# Mutating a nanobody against a DUF6933 protein

A glutamine projects from a helix of the target, a DUF6933 domain-containing protein from unclassified Candidatus Dependentiae, and meets the starting nanobody's CDR1 and CDR3 loops. None of these binders has been made or assayed; all structures and binding effects are computed.

Target: MALIQCTQKLLAKLDSFDVGLMEETTSILGDWHANLLCIERRNCILFTNDLTLYSIFLPKIVKAHFQKLAEVFTQALALNLEAEALGQHIEPIFAEYKNKLIFTKSNNRSVLGSMNDIAYIVKLRVFDHGGLDHCDCLKLNKTINCTPFKAIKYYYPIECLTKLLMIQGEKRYD

Starting nanobody: QVQLQESGGGLVQAGGSLRLSCAASGNTSSINTMGWYRQAPGKEREFVAAILKSGITFYADSVKGRFTISRDNAKNTVYLQMNSLKPEDTAVYYCASNVRLYWGQGTQVTVSS

Folding the sequences together gives this model.
């Protein structure tokens, strides 16, 4: 099971959420945070992995996407892994998330602070590329995931994610 | 269940173009992602491109700028426009839905020098 801890603005776009305590000791990637961004009057979502700060930016999210947000997130994560040449890790993640991806209220200020820094980078890159309609989403995601952050000791989120996936892959072969 | 049927493969000279199509049938309302993978002889299947129902596109670095994925949601069909083809693009191209969940039978693309 994994939690997606949402900001209050994002929760308002979802019709239901679970407030539950679950100690997940075998979660492949641990938990995530999600923040709703308004860019050019359009809803966008930033998902950030708590352990690694690996992030997925999704532009121009509409009602149909909010109604299937778990599927949208899971497939977007998988496609980012494909683009990082980490596709061998997709199937175990799908198995974990397919049944137990829970959206709940955020209470971790540290991750939200890092997400604000990432959101600022996203807004600058969207502006530099001429707006949301001209933004290369995959290139943007690669850029933010190859940016050093203090909260992960100036490593890159992609480096931290890769190490986490390698460790978890070795455990699954036990 | 989802069924995927590819078409448009063939033989083309280097520098040429091909357009692949993949039509989905069955439980098509469950499809969010459609995309393409490829497998050259003796190599593992590798990601090429994908497109979400929303129109967001993903490309492997090796094809970016040369290949364009597009989608017709009304027809449940995805297209791969392949330009500036190289001999390294020679492979069986597989349509996939929902990332790696459902697969087509594959279509051969051969790029000659």
């Amino acid at each position: 099971m994994a939690l997606i801890q949402c900001t209050q603005k994002l929760l308002a776009k979802l019709d239901s959420f679970d407030v539950g305590l679950m100690e997940e000791t075998t979660s492949i990637l641990g938990d995530w945070h999600a923040n709703l961004l308004c860019i050019e009057r359009r809803n966008c979502i930033l998902f950030t992995n708590d352990l690694t700060l690996y992030s997925i930016f999704l532009p121009k999210i509409v009602k149909a996407h909010f109604q299937k947000l778990a599927e949208v997130f899971t497939q977007a994560l998988a496609l980012n892994l494909e683009a990082e040449a980490l596709g061998q890790h997709i199937e175990p993640i799908f198995a974990e998330y397919k049944n137990k991806l829970i959206f709940t209220k955020s209470n971790n200020r540290s991750v939200l602070g890092s997400m604000n820094d990432i959101a600022y980078i996203v807004k600058l890159r969207v502006f530099d590329h001429g707006g949301l309609d001209h933004c290369d989403c995959l290139k943007l995601n690669k850029t933010i995931n190859c940016t050093p952050f203090k909260a992960i000791k100036y490593y890159y989120p992609i480096e931290c994610l890769t190490k986490l996936l390698m460790i978890q892959g070795e455990k699954r072969y036990d | 269940q989802v069924q995927l049927q590819e078409s448009g493969g063939g033989l083309v000279q280097a520098g040429g173009s091909l357009r692949l199509s993949c039509a989905a049938s069955g439980n098509t309302s469950s499809i969010n992602t459609m995309g393409w993978y490829r497998q050259a002889p003796g190599k593992e299947r590798e990601f090429v491109a994908a497109i979400l129902k929303s129109g967001i596109t993903f490309y492997a670095d090796s094809v970016k700028g040369r290949f364009t994925i597009s989608r017709d949601n009304a027809k449940n069909t995805v297209y791969l426009q392949m330009n500036s083809l190289k001999p390294e693009d020679t492979a069986v191209y597989y349509c996939a839905s929902n990332v790696r969940l459902y697969w087509g039978q594959g279509t051969q693309v051969t790029v000659s020098s």

That glutamine is target Q75, with hydrophobic L79 and acidic E82 farther along its helix. Numbering is sequential along each chain and follows no antibody scheme. Each step mutates the best nanobody so far, called the reference, and is compared with it.

## Step 1: N98S

What happens when asparagine 98 in CDR3 shrinks to serine?

Prediction: A large predicted loss. N98 rests against target Q75, whereas the serine variant cannot be placed reliably. Serine is still polar but may be too short.

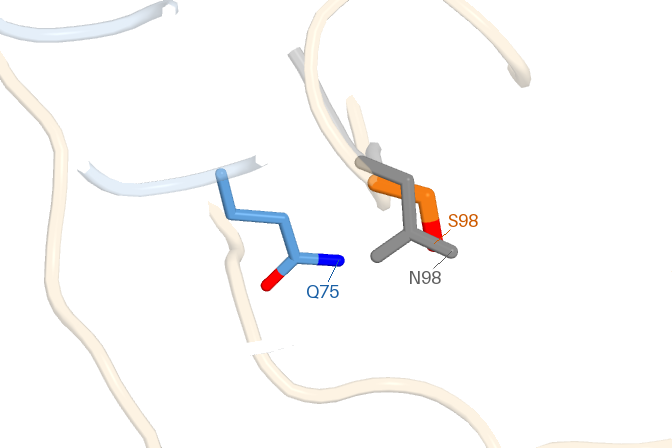
N98S is shown with the old side chain gray, the new one orange and target Q75 blue. Each close-up shows one of several predicted models, with close polar atoms joined by dashes; the text counts only contacts that most of the models share.

## Step 2: N98L

How does leucine fare at the same position?

Prediction: Predicted affinity decreases sharply, and no dependable complex emerges. Leucine is roughly asparagine's size but lacks its amide, which may be what suits target Q75.

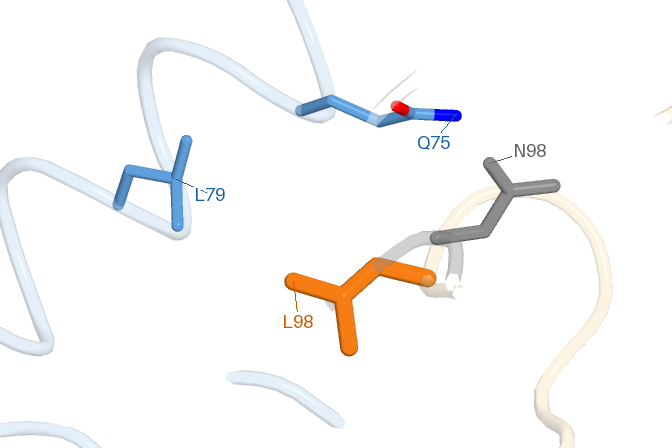
N98L is overlaid on the earlier pose, beside target Q75 and L79.

## Step 3: V99L

Next door in CDR3, what does an extra carbon do?

Prediction: It is expected to hurt badly. V99 nestles among target Q75, A78, L79 and F94; with leucine, the binding mode is uncertain. The space may fit only a compact side chain.

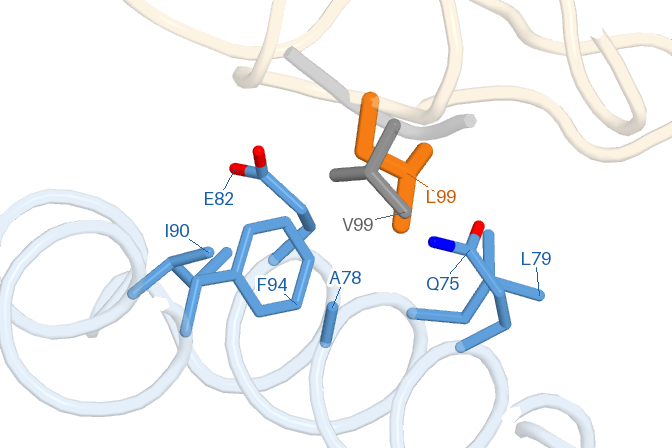
V99L appears among target Q75, A78, L79 and F94.

## Step 4: N98I

What if position 98 carries a β-branched isoleucine?

Prediction: The mutation is computed to be strongly unfavorable. The contact with target Q75 gives way to an unresolved interface, again perhaps for want of the amide.

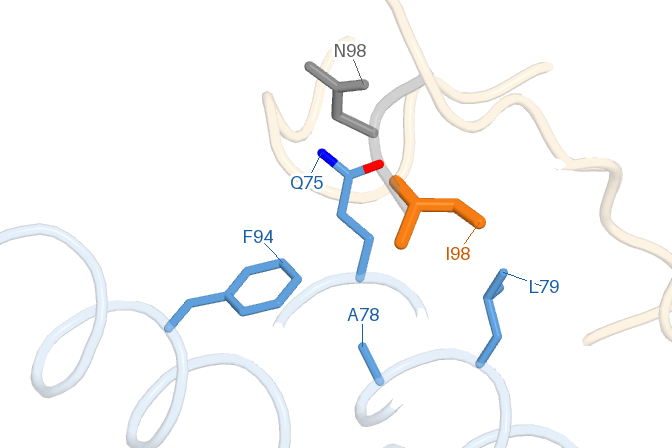
N98I is superimposed on the earlier pose near target Q75, A78, L79 and F94.

## Step 5: N98H

How does histidine compare with asparagine there?

Prediction: The modelled interaction gets much weaker, with no trustworthy placement. Histidine can form hydrogen bonds, so polarity alone seems insufficient. Target Q75 apparently favors asparagine's particular shape and chemistry, and N98 stays.

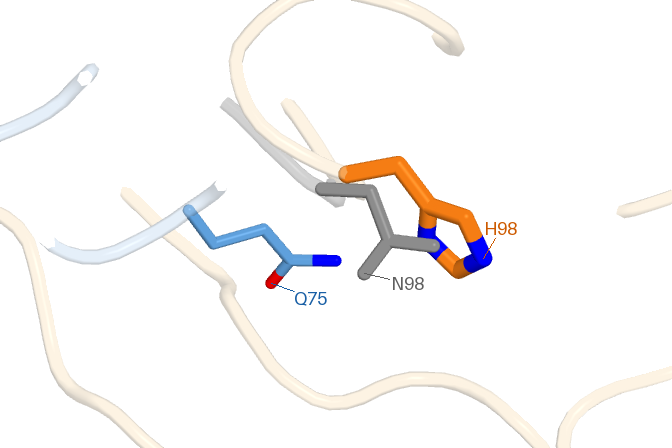
N98H is laid onto the earlier pose beside target Q75.

## Step 6: I56T

What follows from making this CDR2 isoleucine a threonine?

Prediction: Predicted affinity decreases steeply. I56 lies against target P59 and C137, while the variant has no settled position. Threonine keeps the branching but sacrifices nonpolar surface that this patch probably needs.

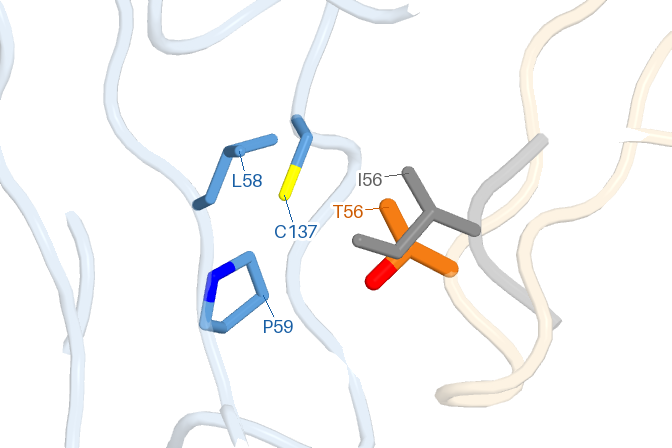
I56T is shown with target L58, P59 and C137.

## Step 7: A50Y

What does tyrosine do in place of CDR2's small alanine?

Prediction: It is expected to hurt greatly. The methyl group of A50 already touches target L79, so a ring plausibly crowds the helix. The variant yields no convincing complex.

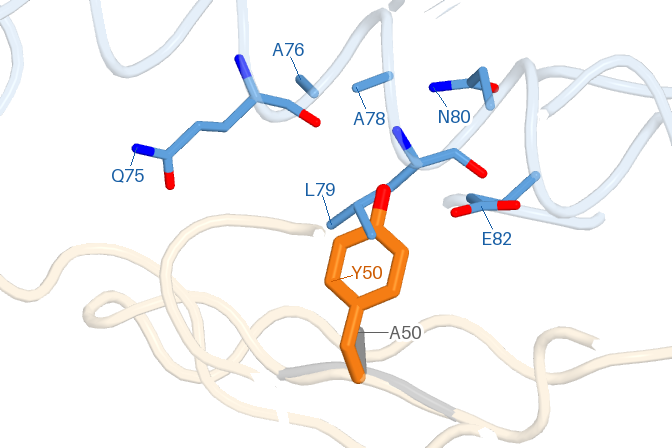
A50Y is overlaid on the earlier pose near target Q75, L79 and E82.

## Step 8: L52T

How does threonine compare with leucine 52 in CDR2?

Prediction: The predicted loss is large. L52 only grazes target L79, and a shorter residue presumably reaches even less of the helix. The variant's orientation is uncertain.

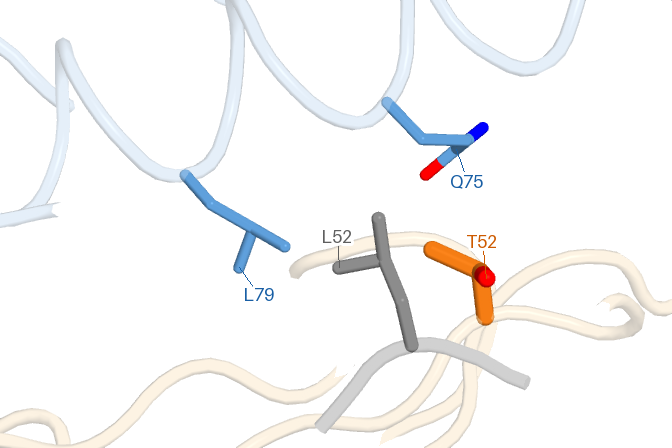
L52T appears beside target Q75 and L79.

## Step 9: L52R

What about a long, charged arginine there?

Prediction: Arginine is computed to be highly unfavorable. No reliable arrangement replaces leucine's light touch on target L79. Burying a charge in these largely nonpolar surroundings may be too costly.

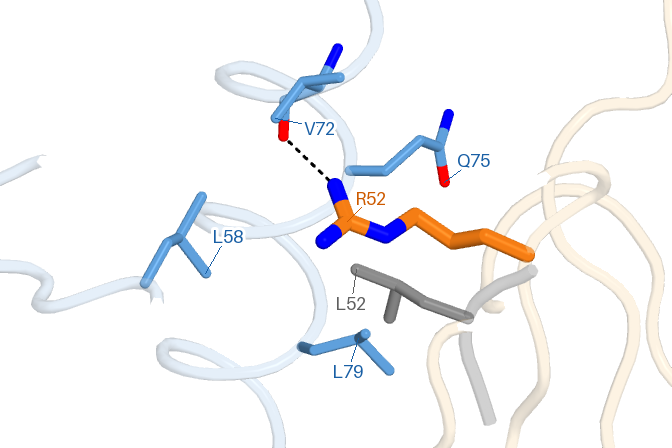
L52R is shown among target L58, V72, Q75 and L79.

## Step 10: L52Y

And what if position 52 becomes tyrosine?

Prediction: Predicted affinity increases. Where leucine merely brushes target L79, Y52 lies against Q75 and hydrogen bonds to the backbone of V72 and A76. Its rigid ring probably delivers the hydroxyl to the helix while covering nearby surface.

Elsewhere, binder F47 gains target L138, and binder F58 gains target L58 and C137. Binder T33 and I56 lose target L79 and C137, respectively, and binder K53 no longer sits near the like charge of target K68. L52Y joins the reference.

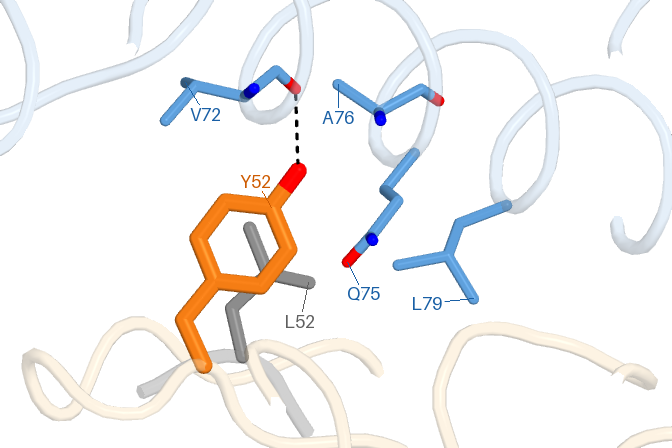
L52Y appears with target V72, Q75, A76 and L79.

## Step 11: R100Y

What does tyrosine do in place of CDR3's arginine?

Prediction: The modelled interaction gets far weaker. R100 forms a salt bridge with target E82 and touches G87 and I90. Neutral tyrosine cannot supply that charge pairing, which may explain why the variant lacks a clear binding mode.

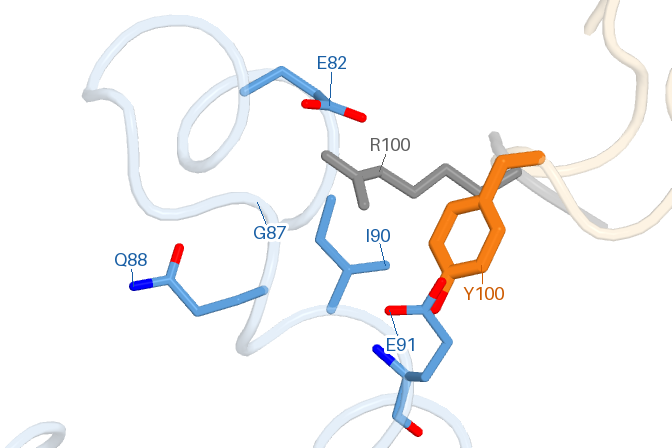
R100Y is superimposed on the earlier pose near target E82, G87, I90 and E91.

## Step 12: K53I

What results from exchanging CDR2's lysine for isoleucine?

Prediction: A predicted gain. Neither residue contacts the target consistently in this comparison, so contacts do not explain the result. K53I is carried forward with L52Y.

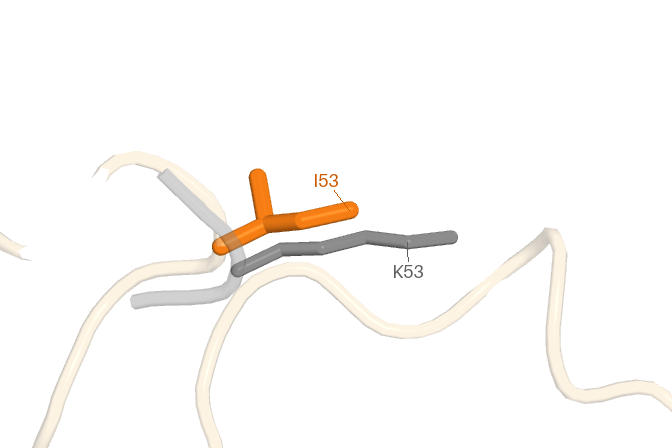
K53I is shown with no target residue close enough to draw.

## Step 13: Y52W

How does the larger tryptophan compare with tyrosine at position 52?

Prediction: Predicted affinity decreases greatly. W52 touches target L58, V72 and A76 but loses tyrosine's backbone hydrogen bonds and its contact with Q75. Aromatic bulk apparently cannot replace the well-placed hydroxyl, and Y52 stays.

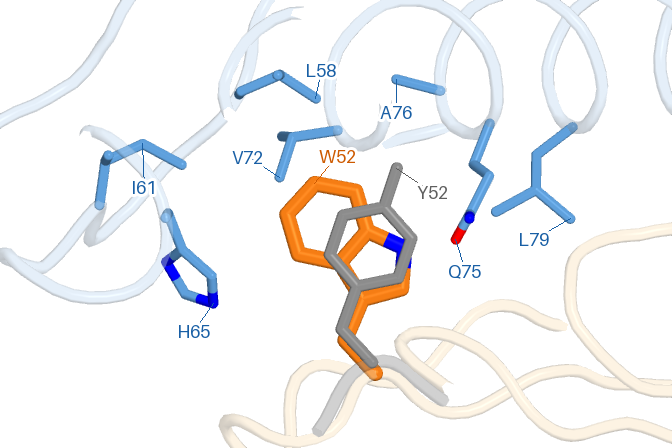
Y52W appears among target L58, V72, Q75 and A76.

## Step 14: N32K

In CDR1, what happens when asparagine becomes lysine?

Prediction: This is expected to hurt severely. N32 touches and hydrogen bonds to target Q75, whereas the variant cannot be positioned with confidence. A positive charge near target K68 may be the difficulty, although acidic E71 is also close.

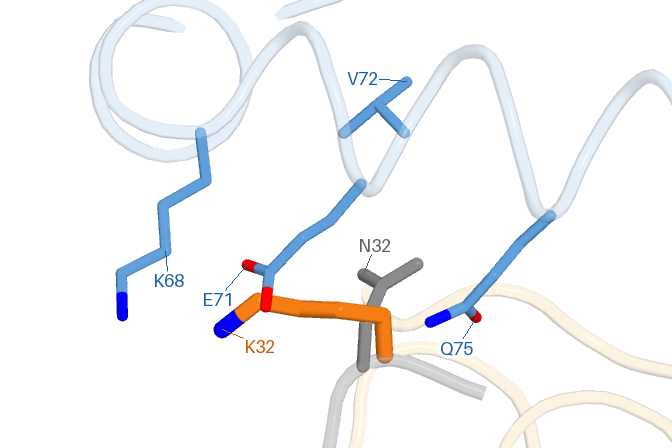
N32K is shown with target K68, E71, V72 and Q75.

## Step 15: F58L

What does trading this CDR2 ring for leucine do?

Prediction: It brings a large predicted loss. F58 spans target L58, L79, C137 and L138; with leucine, the complex is poorly defined. The patch probably calls for a broad ring as well as hydrophobicity.

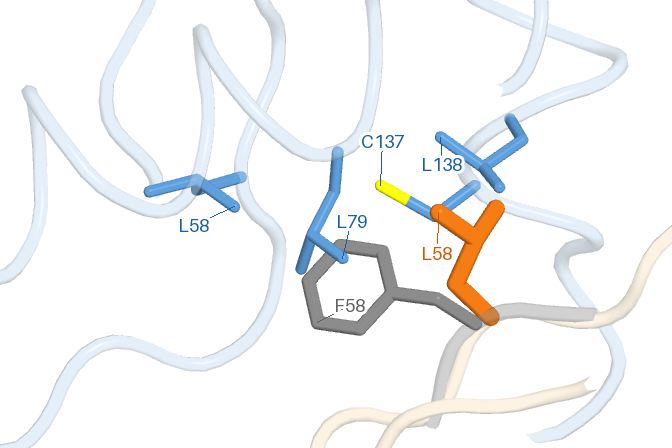
F58L is laid onto the earlier pose among target L58, L79, C137 and L138.

## Step 16: N32L

Back in CDR1, how does leucine fare at position 32?

Prediction: The modelled interaction gets stronger. L32 gives up asparagine's hydrogen bond to target Q75 but still touches that residue, and it adds K68, E71 and V72. Even charged side chains have nonpolar stems, and covering them without adding a charge may outweigh the lost bond. N32L enters the reference.

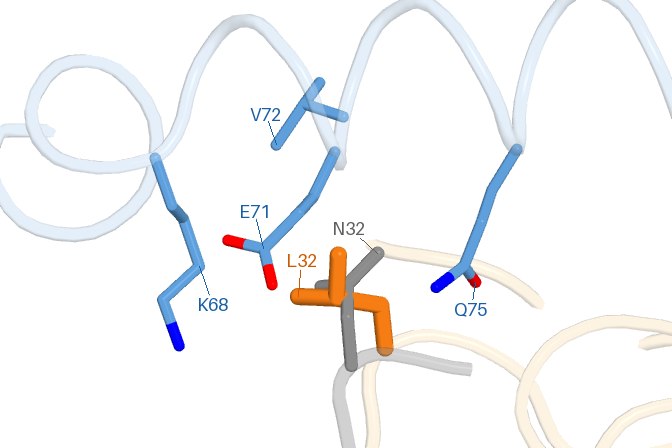
N32L appears with target K68, E71, V72 and Q75.

## Step 17: Y52R

With the surrounding loops now altered, what does arginine do at position 52?

Prediction: It is computed to be very unfavorable. Y52 hydrogen bonds to the backbone of target V72 and lies against Q75, A76 and L79. Arginine gives no credible fit, suggesting again that a flexible, charged chain is unsuitable here.

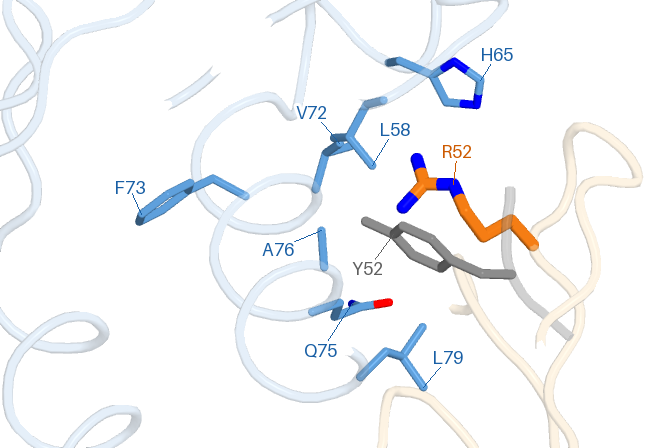
Y52R is shown among target V72, Q75, A76 and L79.

## Step 18: T33R

What if threonine 33 in CDR1 becomes arginine?

Prediction: Predicted affinity decreases sharply. T33 hydrogen bonds to target Q75 and touches L79, while the variant finds no definite placement. Arginine is probably too long for such close quarters.

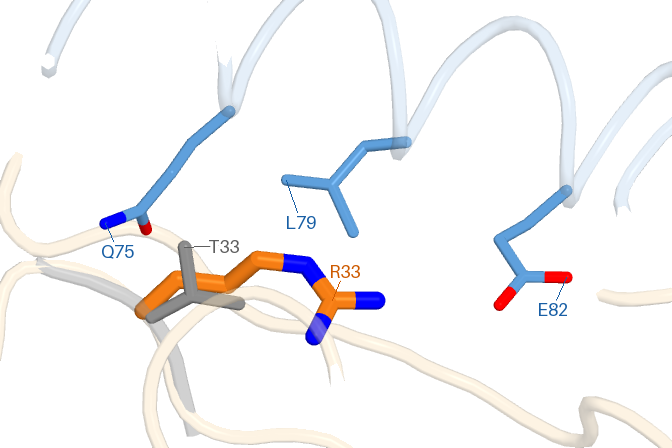
T33R is overlaid on the earlier pose beside target Q75, L79 and E82.

## N32L + L52Y + K53I

The best design carries these three mutations, for a large predicted gain over the start and a confidently modelled interface.

Final nanobody: QVQLQESGGGLVQAGGSLRLSCAASGNTSSILTMGWYRQAPGKEREFVAAIYISGITFYADSVKGRFTISRDNAKNTVYLQMNSLKPEDTAVYYCASNVRLYWGQGTQVTVSS

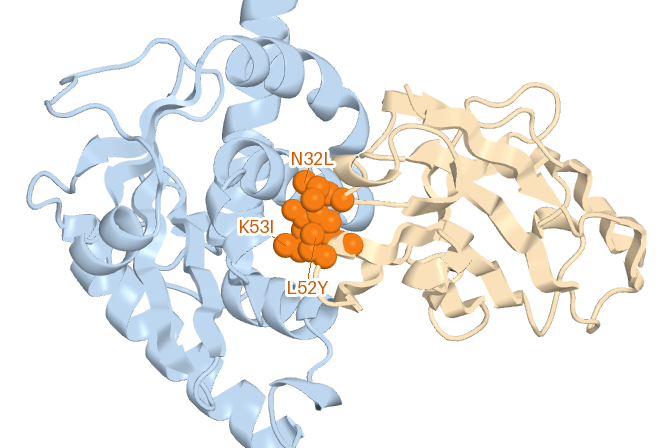
The final complex shows the target in pale blue and the binder in pale orange, with mutated side chains as orange spheres.

## What this target wants

The predictions favor a close fit around the helix bearing target Q75 and L79. Compact polar residues, binder T33 and N98, hydrogen bond to Q75 in the final model. Binder Y52 reaches the helix backbone with its hydroxyl, L32 adds nonpolar cover, and positions 50 and 99 do better with small alanine and valine than with the larger residues tried.

Beside the helix, the models favor hydrophobic I56 and aromatic F58 over the target patch containing P59, C137 and L138. Binder I53 touches target H65 and V72 in the final complex, though this does not establish why it is favored. Charges appear best placed opposite a partner: binder R100 with target E82, and binder D61, never varied, with target K142.

The predictions argue against new positive charges at binder positions 32, 33 and 52, extra bulk at 50 and 99, smaller residues at 56 and 58, and giving up Y52, N98 or R100.